Biochemist: Our starting design is an 86-residue minibinder: MTIEEKIEAFLEKVKAYGGGFPAGAKSEELRELAEAGKKLYRRAQRELPNAKDPKELEEKADFAMYEVERLIDAAEFIEFKQAEAQ

Its target is the MIF4G domain of Arabidopsis thaliana UPF2, a regulator of nonsense transcripts: TAVIKKLKQINEEQREGLMDDLRGVNLSKFVSEAVTAICEAKLKSSDIQAAVQICSLLHQRYKEFSASLTQGLLKVFFPGKSAEDLEADKNSKAMKKRSTLKLLLELYYVGVIEDSNIFINIIKDLTSVEQLKDRDTTQTNLTLLTSFARQGRIFLGLPISGQDEDFFKGLDVTADQKKSFKKAFNTYYDALADLLQSEHKLLL

The two are predicted to dock like this:
Amino acid sequence: TAVIKKLKQINEEQREGLMDDLRGVNLSKFVSEAVTAICEAKLKSSDIQAAVQICSLLHQRYKEFSASLTQGLLKVFFPGKSAEDLEADKNSKAMKKRSTLKLLLELYYVGVIEDSNIFINIIKDLTSVEQLKDRDTTQTNLTLLTSFARQGRIFLGLPISGQDEDFFKGLDVTADQKKSFKKAFNTYYDALADLLQSEHKLLL
Amino acid sequence: MTIEEKIEAFLEKVKAYGGGFPAGAKSEELRELAEAGKKLYRRAQRELPNAKDPKELEEKADFAMYEVERLIDAAEFIEFKQAEAQ
């Protein structure tokens, strides 16, 4: 139980100590609690790599960990009817969505998450017409799409640097998926840029 | 000005870009704003042990860094779109 509480507070400074603690316990009956703790963690960008290493360790030790973790993380984007996050302030929600997207992408790149379709579903949701009705939601979604364009370059078919080529050869992203990402992202961005430019004039 | 007040001014300045990803913004301008925000974040971390309300300062600083990262991502995307058009 003590190590599970530490999973809510993952950070780079305490990473090695937490990994030692995790190696020293058997969590086979508490995988769901470990997943919940990681999903609740408030991760700064500097802590994402520590979280990736911890998740990699747990994935290696508990076969159900990856599927359970993926489901838990996706609730940030698809919370369903019991959306308790409605009580959180807007800034905390925006920060949580961005850190969760970064974590999902990094976990995919290291092979803990193998299903690339989750990213297609996230991008389709972020680019839906319903999301354009609220200004704060629009700003959050634009931030997420911009971060995805940077960190998810392979999904957009963008050039991959030479030293990254071998890393990305094993990823399962089809040409149709790349085309769909590019079309949805560019269409949404171009339309939204015109809307935001009009709102900028109103704020002046 | 206190660090809290400087962070609030930074966040207001970032909002002036239309509340999001400004279509007409130059990437250099966004990167300059991001550097200013990074300096405020570092100062906030140094002052945190002696702050009157450390929770408030930490929350403001964390959100300032979120906005800094948004500005950098936007700048890189603008630069990418410009390179793609050529």

How does the binder sit?

Structural biologist: The structures and binding effects are all predicted, not measured, and could be mistaken. The binder's helix 3 lies along the target, with acidic side chains pairing with target Lys44, Arg98, Lys102 and Arg150, and aromatic rings resting alongside. From a binder loop, Phe21 reaches target Leu196.

Biochemist: The first trial is E76D in helix 3, where Glu76 leans on target Arg150 and forms a salt bridge. Does the variant gain or lose affinity?

Structural biologist: It gains predicted affinity and becomes the current lead. Asp76 keeps both interactions, while the pose shifts and binder Phe80 meets target Arg153. The shorter acid may seat the helix more comfortably.

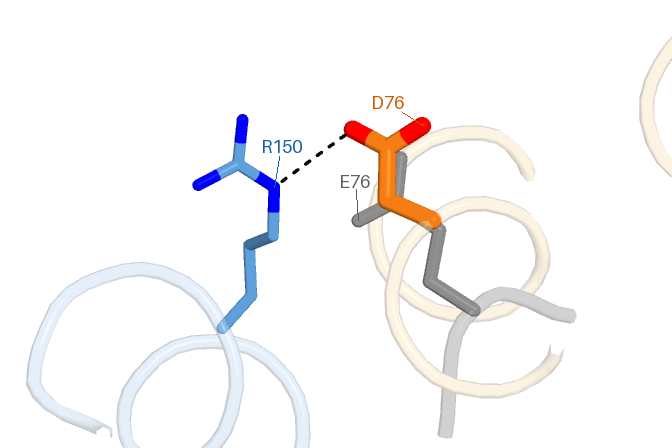
E76D beside target Arg150, with the old side chain gray, the new one orange and target residues blue. Throughout, dashed lines are the polar contacts of just the one model drawn; a bond that most other predictions lack is treated as absent in the text.

Biochemist: Next come G20Q, F21V, Y41Q and D76Y. In the loop, Gly20 grazes target Leu142 and Thr146, and Phe21 now rests on target Tyr189. Tyr41 in helix 2 brushes target Lys44, and Asp76 holds its bridge. Favourable or unfavourable?

Structural biologist: Neither; it looks neutral in the prediction, so the lead stays. Gln20 and Gln41 make no lasting contact, and Val21 meets target Leu192. Tyr76 lies against target Ala149 and Arg150. New packing may offset the lost salt bridge.

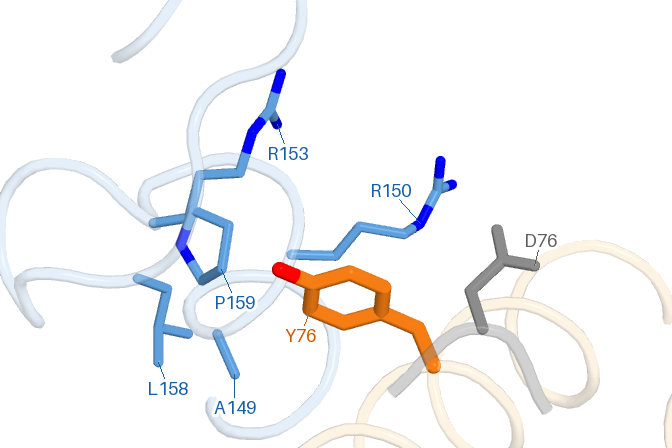
D76Y with target Ala149, Arg150, Arg153, Leu158 and Pro159.

Biochemist: Y66F, F77I and F80E alter helix 3. Tyr66 contacts target Ala94, Met95, Arg98 and Thr143; Phe77, target Ala149 and Phe185; Phe80, target Arg153 and Leu158. Better, worse or a tie?

Structural biologist: Worse, as modelled. Phe66 preserves the tyrosine's contacts. Ile77 touches target Thr146, Ala149 and Arg150 but loses Phe185, while Glu80 bridges to target Arg153 but loses Leu158. Reduced hydrophobic contact could be responsible, though no edit is isolated.

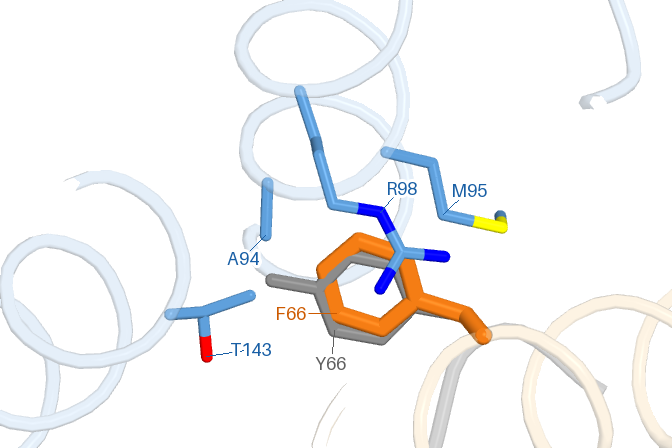
Y66F with target Ala94, Met95, Arg98 and Thr143.

Biochemist: F21Y, F63S and F77M replace the rings touching target Tyr189, Asn91 with Met95, and Ala149 with Phe185, respectively. Has binding improved over the current lead?

Structural biologist: No, predicted binding has declined sharply. The binder cannot be placed reliably, so there are no new contacts to describe. Removing two rings from helix 3 may strip away too much packing surface.

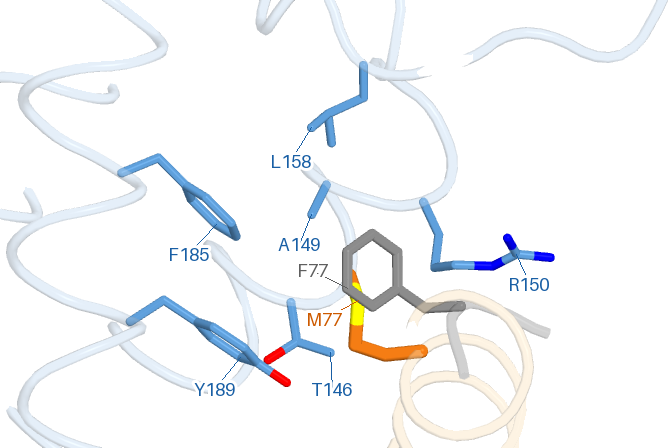
F77M with target Thr146, Ala149, Arg150, Leu158, Phe185 and Tyr189.

Biochemist: F80W enlarges the ring lying against target Arg153 and Leu158. Does it improve complementarity?

Structural biologist: No, computed binding is essentially unchanged, and the lead stands. Trp80 keeps only target Leu158. In a shifted pose, binder Pro22 reaches target Leu142 and Tyr189, while Asp76 loses its packing against target Arg150. These changes may cancel.

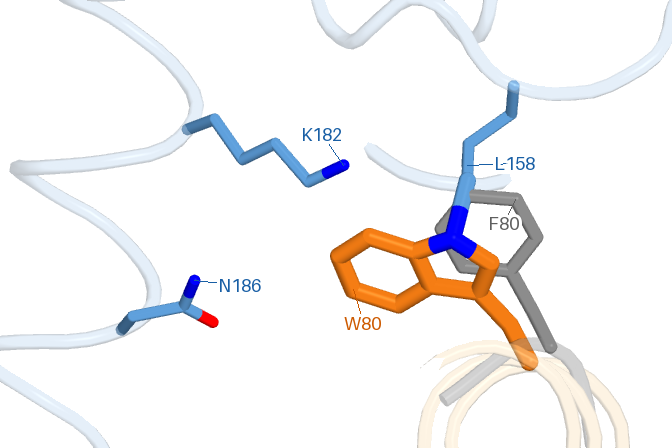
F80W near target Leu158, Lys182 and Asn186, with the old binder laid onto the new pose.

Biochemist: What verdict would you give F21L, replacing the loop ring on target Tyr189?

Structural biologist: Unfavourable; predicted binding goes down. Leu21 still touches target Tyr189, and binder Tyr17 and Ala23 gain contacts, although Phe80 leaves target Arg153. The contacts don't clearly explain the decline.

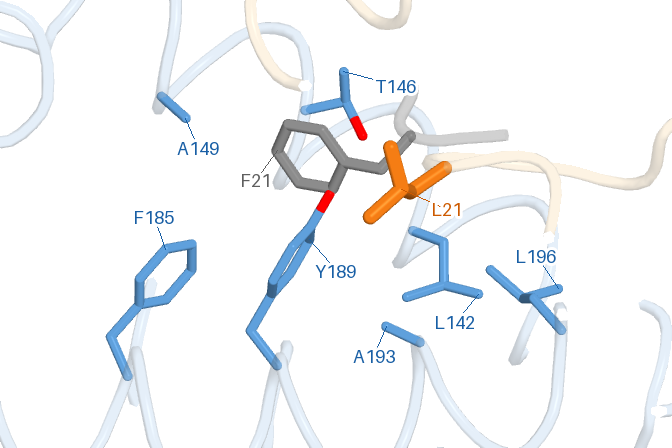
F21L amid target residues including Leu142, Phe185, Tyr189 and Leu196.

Biochemist: Now G19H, E69Y and R70T. Loop Gly19 skims target Gln139, Leu142 and Thr146. On helix 3, Glu69 hydrogen-bonds to target Ser45 and pairs with Arg98, while Arg70 touches target Thr143. Is affinity gained or lost?

Structural biologist: Neither; predicted affinity is conserved, so the edits are dropped. His19 meets target Gln139, Tyr69 lies against target Ser45 and Arg98, and Thr70 retains target Thr143. As the pose shifts, added packing perhaps compensates for Glu69's lost polar bonds.

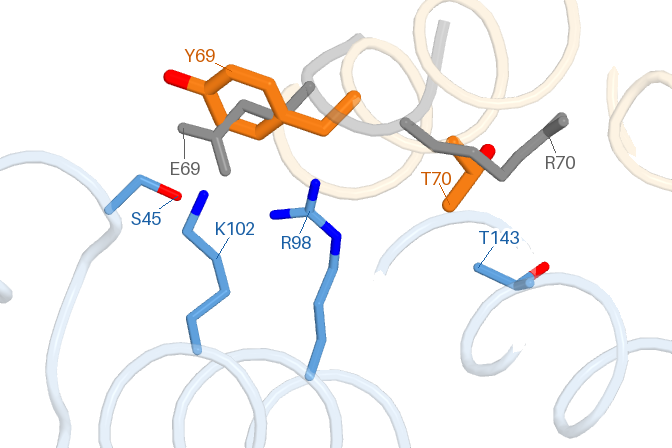
E69Y and R70T with target Ser45, Arg98, Lys102 and Thr143.

Biochemist: Consider F21W, F63V, Y66F and D76L. Phe21 sits on target Tyr189, Phe63 and Tyr66 cover the patch around target Met95, and Asp76 pairs with target Arg150. Is this set favourable?

Structural biologist: Strongly unfavourable in the prediction, with no trustworthy pose. Losing a ring and a salt bridge together may be too costly. Both sets that replace Phe63 fare very badly, which suggests that it matters without proving it.

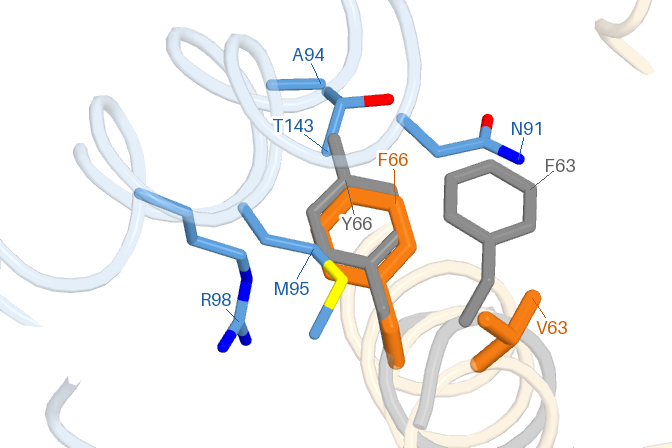
Y66F and F63V with target Asn91, Ala94, Met95, Arg98 and Thr143.

Biochemist: G19I adds a branched side chain where glycine only brushes target Gln139, Leu142 and Thr146. Better, worse or a tie?

Structural biologist: A predicted tie, leaving the lead in place. Ile19 nestles against target Arg135, Thr138 and Gln139, but the binder shifts and its Phe80 loses target Arg153 and Leu158. One patch seems to gain at another's expense.

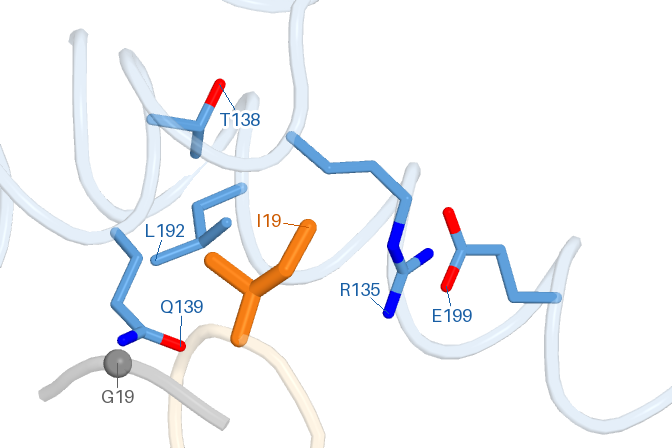
G19I near target Arg135, Thr138 and Gln139, with the old binder laid onto the new pose.

Biochemist: F80D puts an acid in place of that ring on target Arg153 and Leu158. Has binding improved?

Structural biologist: No, modelled binding is on a par with the current lead, which stays. The pose moves, and Asp80 takes over the bridge to target Arg150 from binder Asp76. New hydrogen bonds from the loop backbone to target Gln139 may help make up for the ring.

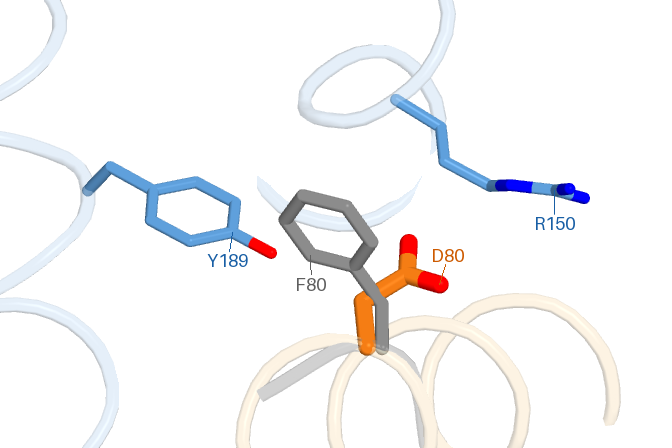
F80D near target Arg150 and Tyr189, with the old binder laid onto the new pose.

Biochemist: Take Q45K, R70K, D76E and F80N. Gln45 in helix 2 has no stable partner, Arg70 touches target Thr143, Asp76 bridges to target Arg150, and Phe80 covers target Arg153 and Leu158. Is the fit improved?

Structural biologist: No, predicted binding worsens. Lys70 keeps target Thr143 and Glu76 bridges to target Arg150 and Arg153, but Asn80 hardly reaches the latter. Lys45 also lands near target Lys44. Charge repulsion and lost packing in the shifted pose could both contribute.

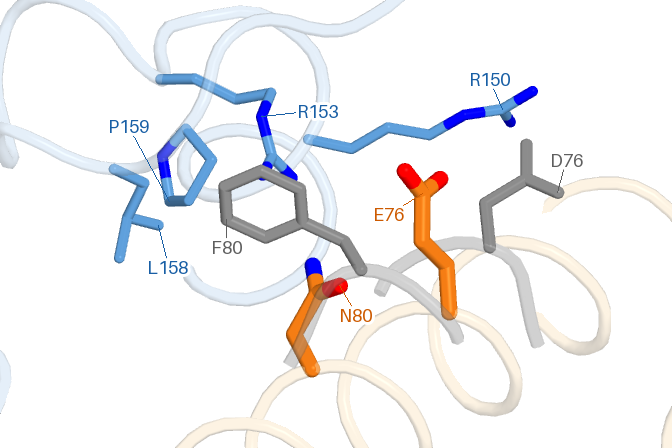
D76E and F80N with target Arg150, Arg153, Leu158 and Pro159.

Biochemist: What about G19I, G20R, A23F and F80W? Both glycines lightly touch the surface around target Leu142 and Thr146, loop Ala23 has no settled contact, and Phe80 lies on target Arg153 and Leu158. Does affinity rise or fall?

Structural biologist: It is predicted to rise, making this the current lead. The binder shifts, and Phe23 settles among target Tyr189, Leu192, Ala193 and Leu196. Ile19 contacts target Arg135, Thr138, Gln139 and Leu196, Arg20 grazes that leucine, and Trp80 rests on target Leu158. Since G19I and F80W each tie alone, Phe23 covering a hydrophobic patch is a plausible explanation, but the edits may depend on one another.

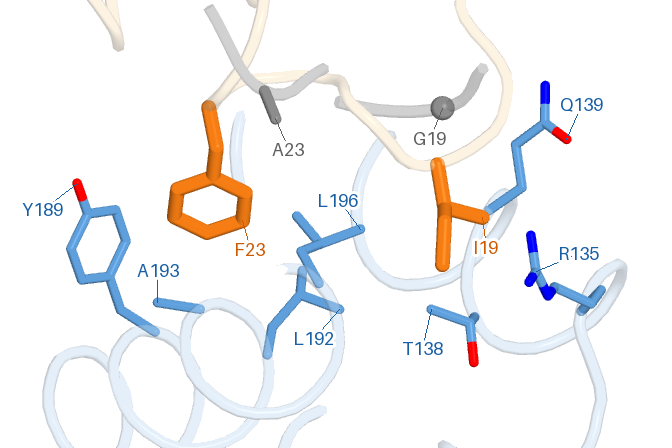
G19I and A23F near target Arg135, Gln139, Tyr189 and Leu196, with the old binder laid onto the new pose.

Biochemist: Then K15E, F21M and E59D. Lys15 in helix 1 and Glu59 in helix 3 make no persistent target contact, and Phe21 now only skims target Leu142 and Leu192. Favourable or unfavourable?

Structural biologist: Favourable for predicted binding, and all three edits join the current lead. None of the new residues holds onto the target, so their contacts don't explain it. The effect may be indirect: binder Arg20 now lies against target Leu196 and hydrogen-bonds to its backbone, and Tyr66 gains a backbone hydrogen bond with target Arg98.

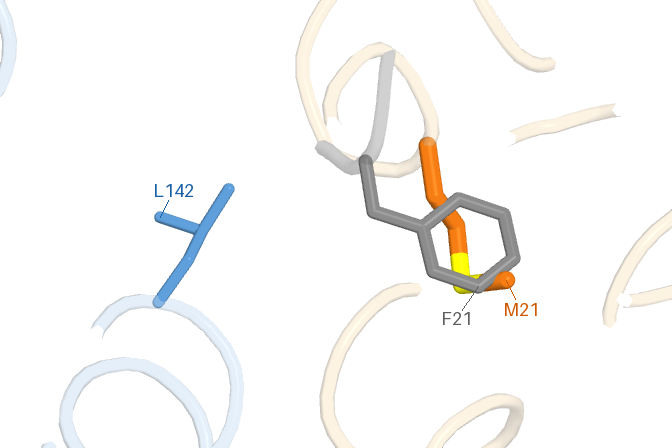
F21M with target Leu142.

Biochemist: What is your verdict on I19A, R20G and F77L? Ile19 touches target Arg135, Thr138, Gln139 and Leu196; Arg20, target Leu196 and His200; Phe77, target Thr146, Phe185 and Tyr189.

Structural biologist: Unfavourable; computed binding falls steeply. Ala19 retains only target Arg135 and Gln139, and Gly20 loses the hydrogen bond and close packing. Leu77 keeps the ring's partners with a smaller side chain. A looser loop probably contributes, though the three effects can't be separated.

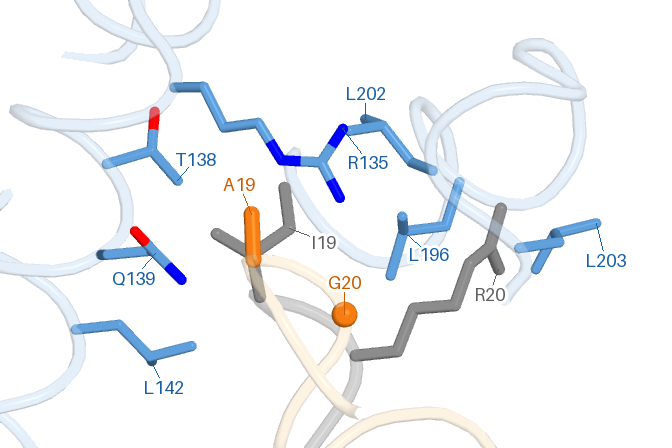
I19A and R20G with target residues including Arg135, Thr138, Gln139 and Leu196.

Biochemist: Which design is best overall?

Structural biologist: The one carrying K15E, G19I, G20R, F21M, A23F, E59D, E76D and F80W. It has a confidently modelled interface and is predicted to bind far better than the start: MTIEEKIEAFLEKVEAYGIRMPFGAKSEELRELAEAGKKLYRRAQRELPNAKDPKELEDKADFAMYEVERLIDAADFIEWKQAEAQ

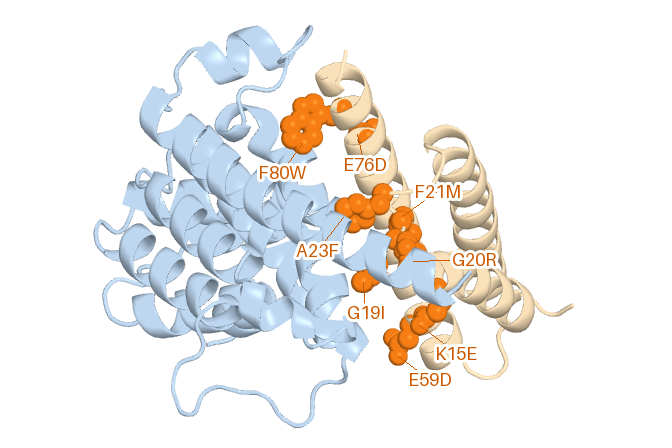
The final complex, with the target pale blue, the binder pale orange and side chains that differ from the start as orange spheres.

Biochemist: So what does this target want from a binder?

Structural biologist: The predictions favour a helix that combines acids with aromatic rings. Binder Asp62 pairs with target Lys44, Glu69 with target Arg98 and Lys102, and Asp73 and Asp76 with target Arg150, aspartate being preferred to glutamate at 76. Binder Phe63 and Tyr66 cover target Met95, while Phe77 and Trp80 gather around target Phe185, although position 80 tolerates quite different side chains.

They also favour a bulkier loop, taken as a set: a branched hydrophobic residue at 19, arginine at 20 and an aromatic ring at 23, all around target Leu196. Leucine at 21 is disfavoured in the original loop. More tentatively, because those edits come in groups, avoid shrinking binder positions 63 and 77, trimming 19 and 20 back, or placing positive charge near target Lys44.